A minibinder against a Streptomyces family I36 peptidase inhibitor

A phenylalanine in a loop, with a tyrosine as its next neighbour, gave this site an aromatic centre. The target was a Streptomyces protein of peptidase inhibitor family I36, and the binder was a miniprotein of 86 residues. All structures and outcomes described here were computed by a predictive model, and binding was never measured.

Target sequence: MFGTTGSRIGLAAGAVTAALGLTLTTAGSAAAVTEKNGLLTNYEMGFYYNSNQAGCVFDIFYGDSNFGNDVFKGSCAGSGQSVNNNTASYHNMDYVTWNVYTGVDYSGTIGYIPAGYVGNASATFKNTISSARPQ

Starting binder sequence: DIDFENLDNEPFKPKKMRRTLTYGDDGELVVYVEQDPDKPNTYTVKYILYEGQTAQLKTITATLPPGKTLTKEQFKEVLKEIAKLL

In the starting model, the target's Phe61 was surrounded by binder residues Arg18, Val30, Tyr32 and Ile48. The binder's fourth strand paired with the target backbone between Thr23 and Ala31, while its second helix lay against the target's Leu20, Leu22 and Leu24. Each variant was built from and compared with the best design so far, called the reference.

The first replacement, Y47F, removed a hydroxyl from a tyrosine in the binder's third strand that had no stable contact with the target. It was predicted to be harmful, and the model could no longer place the binder reliably. The contacts offered no explanation.

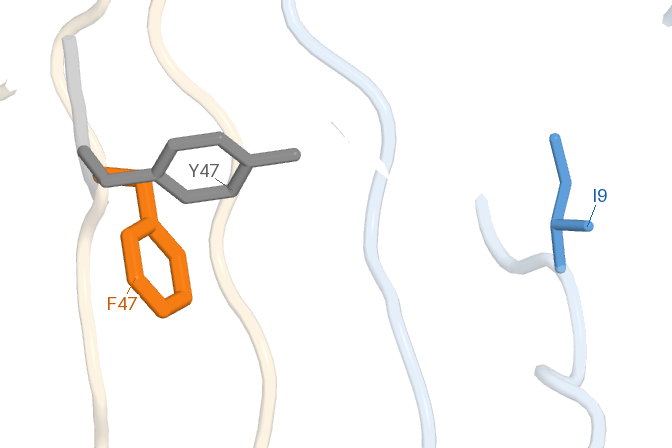
Y47F near target Ile9, with the old side chain in gray, the new one in orange and the target in blue. The close-ups each come from a single predicted structure, whose polar contacts are dashed; the description keeps to bonds found in a majority of the models.

V30I lengthened a second-strand side chain that rested on the target's Phe61 and Tyr62. The variant ranked higher and became the reference. Ile30 touched the same two rings, and the binder's Tyr50 exchanged its hydrogen bond to Tyr62 for packing, while the backbone of its Glu51 gained one. The extra methyl group probably improved the fit while preserving the branching that suits a strand.

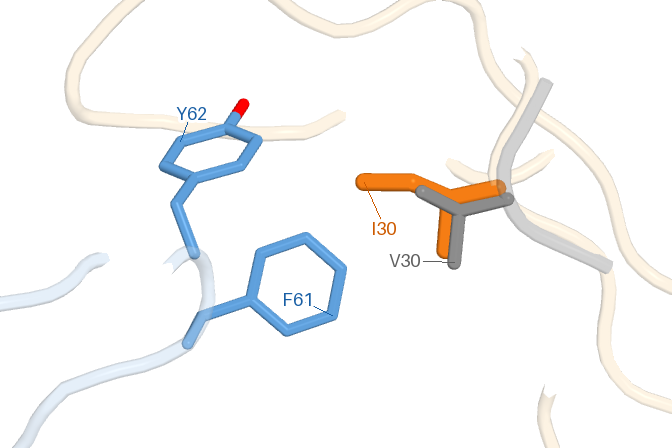
V30I beside target Phe61 and Tyr62.

Y50K, E51P and A55P altered the loop after the binder's third strand. Tyr50 and Glu51 contacted the target's Tyr62, while Ala55 touched Phe61 and shared a backbone hydrogen bond with Val33. By the model, this variant was far less likely to bind. No dependable complex emerged, perhaps because two prolines restricted the loop to a shape that fitted poorly here.

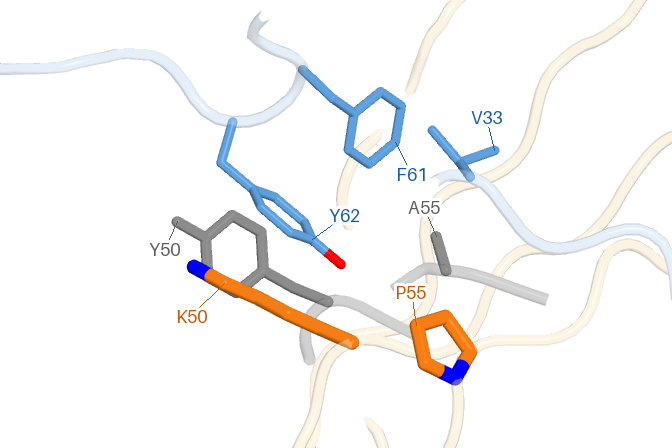
A55P and Y50K with target Val33, Phe61 and Tyr62.

In the same loop, Q53E changed a glutamine that lay against the target's Glu35 and hydrogen-bonded to its backbone. The replacement was predicted to diminish binding sharply. The binder's position became uncertain, plausibly through repulsion between the two glutamates.

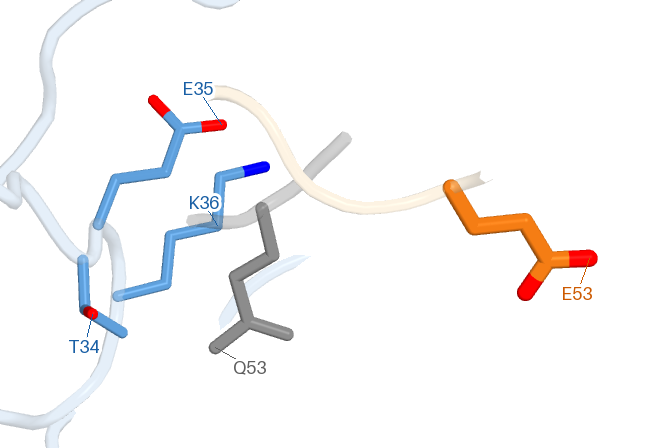
Q53E, overlaid on the reference pose, with target Thr34, Glu35 and Lys36.

R18W, L57K and E81M came together. The binder's Arg18, in the first strand, formed a salt bridge with the target's Asp94 and a hydrogen bond to the Phe61 backbone. Leu57, in the fourth strand, touched target Ala31 and Tyr43, and the helical Glu81 touched Val16 and Leu24. The variant ranked far lower, with no reliable placement. Tryptophan cannot form the salt bridge and lysine brings charge to a hydrophobic contact, so either may have contributed.

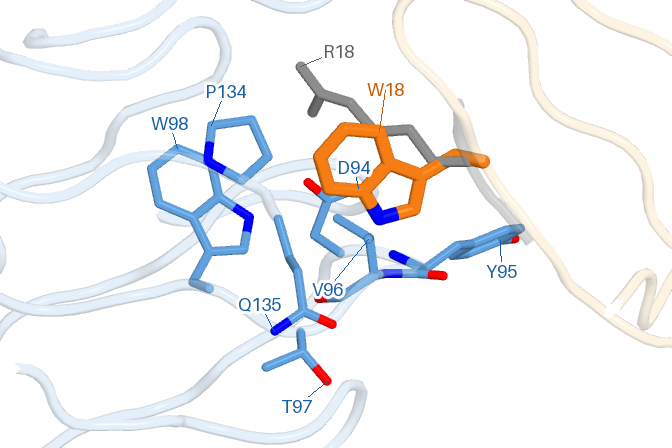
R18W, overlaid on the reference pose, among target residues including Asp94, Tyr95, Val96 and Pro134.

Another variant combined E34P, L57F and T63D. Besides Leu57, these affected the binder's Glu34, hydrogen-bonded to target Tyr95, and its Thr63, paired with the backbone of target Thr23. The result was expected to be a much weaker binder, and its contacts could not be trusted. Proline may have disrupted the second strand, or phenylalanine may have crowded Tyr43.

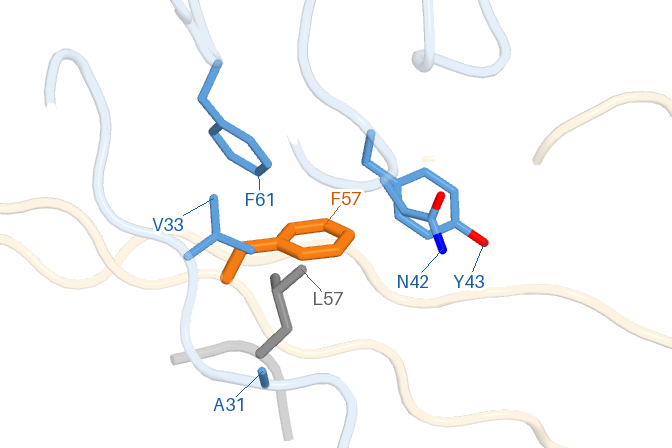
L57F with target Ala31, Val33, Tyr43 and Phe61.

M17K, R18K and T54V replaced the salt-bridging arginine and two peripheral binder residues: Met17 grazed the target's Tyr95, and Thr54 its Val33 and Thr34. The set was predicted to be very harmful, leaving the complex unresolved. Lysine kept the charge at position 18 but possibly lacked arginine's reach and hydrogen-bonding geometry.

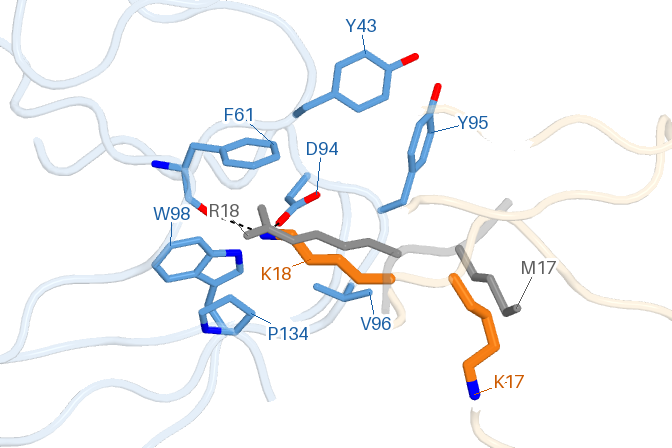
R18K and M17K near target Phe61, Asp94 and Tyr95.

I30V, Y50K and E51P changed three binder residues that all contacted the target's Tyr62. This variant ranked lower. Val30 and Lys50 still met the ring, but positions 51 and 52 lost their backbone hydrogen bonds to it, and Gln53 lost contacts with target Glu35. Reversing the earlier gain and loosening the loop could both have mattered.

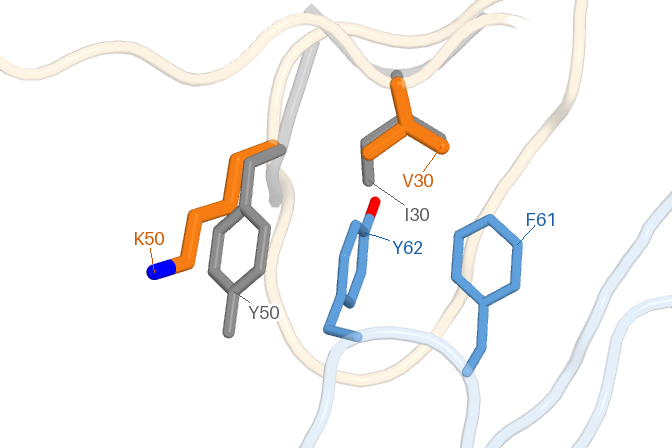
I30V and Y50K beside target Phe61 and Tyr62.

R18M, E51D and T59N altered the binder's partners for target Asp94 and Tyr62, along with a fourth-strand threonine that contacted target Ala27 and Ser29. Binding was predicted to diminish greatly, and no convincing arrangement was found. Loss of the salt bridge was a plausible cause, though it was not isolated.

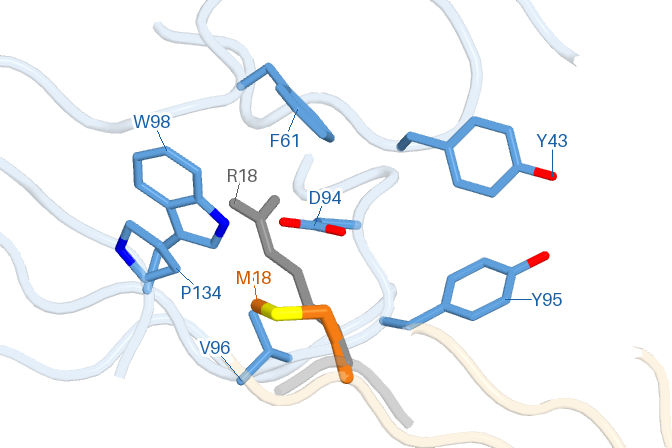
R18M, overlaid on the reference pose, near target Phe61, Asp94 and Tyr95.

L57Q alone changed the leucine that paired with the backbone of target Ala31 and leaned on Tyr43. The variant was much less likely to bind, by the model, which could not settle on a complex. Since glutamine can make the same backbone bond, the loss pointed to the leucine's hydrophobic side chain.

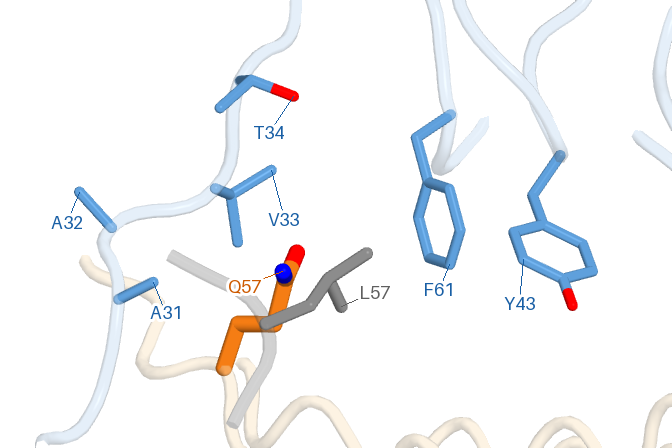
L57Q with target Ala31, Val33, Tyr43 and Phe61.

Y32F, I48V and L86I followed. The binder's Tyr32, in the second strand, sat among target Tyr43, Phe61 and Tyr95 and hydrogen-bonded to Asp94, whereas Ile48 and the terminal Leu86 had no persistent target contacts in the reference. Together the replacements were predicted to be helpful, and all three were carried forward. Phe32 kept the aromatic contacts without the hydrogen bond, Val48 met Phe61, and Leu57 reached target Val33. A better-fitting hydrophobic cluster seemed likely, although no single replacement could be credited.

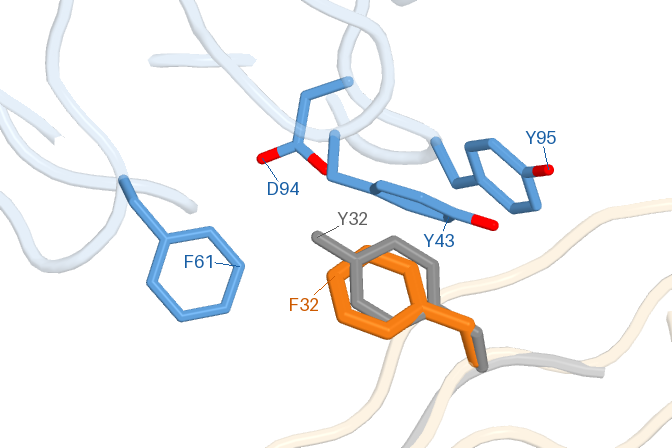
Y32F among target Tyr43, Phe61, Asp94 and Tyr95.

E34L, E51P and A55P replaced binder residues hydrogen-bonded to the target's Tyr95, Tyr62 and Val33, respectively. The variant ranked far below the new reference and had no well-defined binding mode. Leucine's inability to hydrogen-bond with Tyr95, or a stiffened loop, might have been responsible.

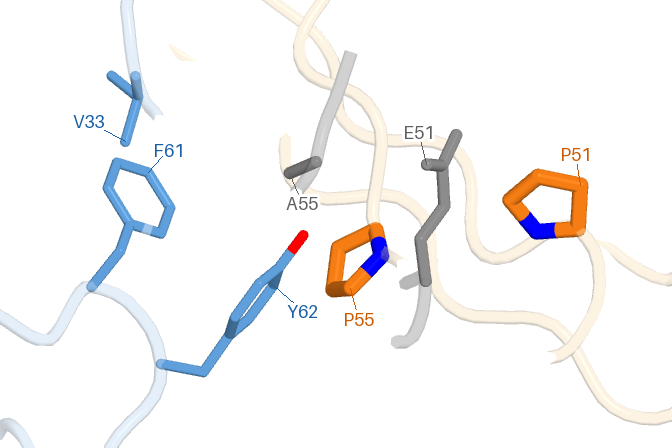
A55P and E51P with target Val33, Phe61 and Tyr62.

E34R, L57P and L64E changed the binder's contact with target Tyr95, the leucine against Ala31, Val33 and Tyr43, and a loop leucine resting on target Leu22. A far weaker binder was expected, and the model gave it no secure position. Proline lacks the amide hydrogen used in strand pairing and glutamate is a poor partner for leucine, so several causes were possible.

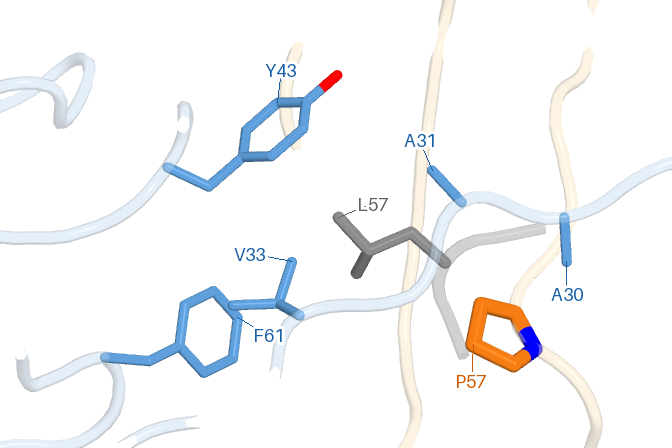
L57P, overlaid on the reference pose, with target Ala31, Val33 and Tyr43.

A55P was then made alone, at the loop alanine that touched target Phe61 and bonded to the Val33 backbone. It was predicted to be harmless but no advance, and was not kept. Pro55 retained the bond and packed against Val33, while binder positions 51 and 52 lost their hydrogen bonds to Tyr62 and Tyr50 gained one. Gains and losses apparently balanced.

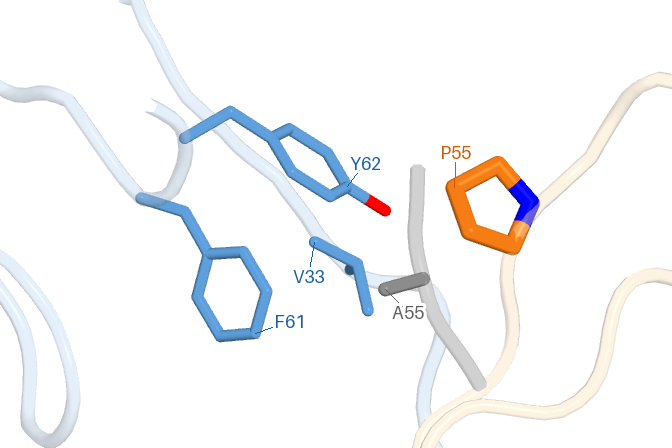
A55P with target Val33, Phe61 and Tyr62.

Y50K, E51P and A55P were applied to the current reference, in which the old residues still contacted target Tyr62, Phe61 and Val33. They were predicted to boost binding, and this variant became the reference. Lys50 and Pro51 only brushed Tyr62, but Pro55 nestled against Val33, Phe61 and Tyr62 together. The binder's Gln53 traded its backbone pairing with Glu35 for a bond to Tyr62. The same set had ranked far lower before Y32F, I48V and L86I, which suggested that the reshaped loop depended on the revised packing around Phe61.

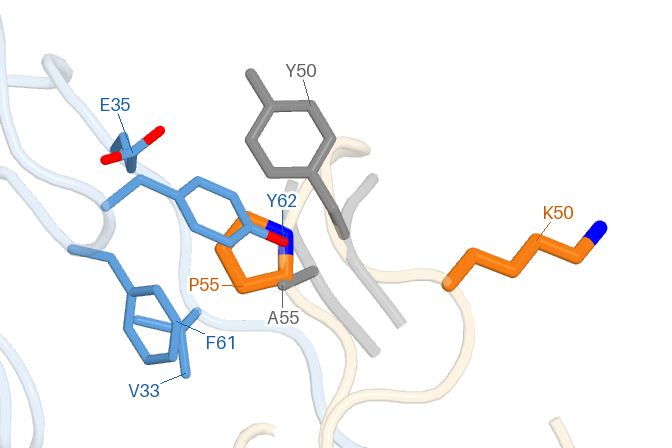
A55P and Y50K with target Val33, Glu35, Phe61 and Tyr62.

P55A restored alanine in place of the proline lying against target Val33, Phe61 and Tyr62. The variant ranked much lower, so the proline stayed. Ala55 kept the backbone bond and the Phe61 contact but no longer packed against Val33 or Tyr62, and Gln53 lost its bond to Tyr62. Proline, neutral in the earlier loop, appeared to supply shape and packing that were needed once Lys50 and Pro51 were present.

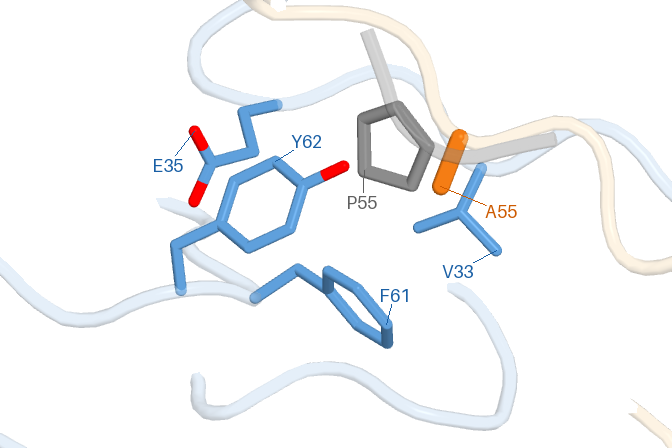
P55A with target Val33, Glu35, Phe61 and Tyr62.

The best design carried V30I, Y32F, I48V, Y50K, E51P, A55P and L86I. It ranked far above the start, with a confidently predicted interface.

Final binder sequence: DIDFENLDNEPFKPKKMRRTLTYGDDGELIVFVEQDPDKPNTYTVKYVLKPGQTPQLKTITATLPPGKTLTKEQFKEVLKEIAKLI

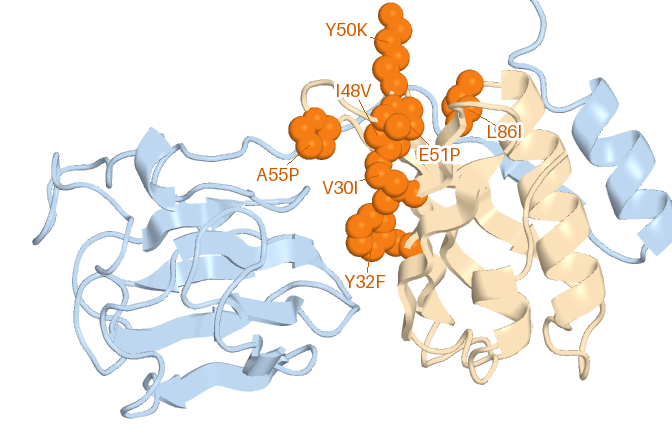
The final complex, with the target in pale blue, the binder in pale orange and side chains that differ from the start as orange spheres.

The predictions favored a binder that enclosed the target's Phe61 and nearby aromatic rings with hydrophobic side chains: Ile30, Phe32 and Val48, with Leu57 against Val33 and Tyr43. They favored Pro55 when Lys50 and Pro51 accompanied it, and that loop only alongside Phe32, Val48 and Ile86. The best model also retained Arg18 against target Asp94, Glu34 against Tyr95, backbone pairing at binder positions 57, 59, 61 and 63, and a helix covering the target's leucines. Every variant that altered Arg18 or Glu34 ranked far lower, although neither was changed alone. The clearest things to avoid, by the model, were a polar side chain at position 57, a negative charge at position 53 near target Glu35, and loss of the Tyr47 hydroxyl.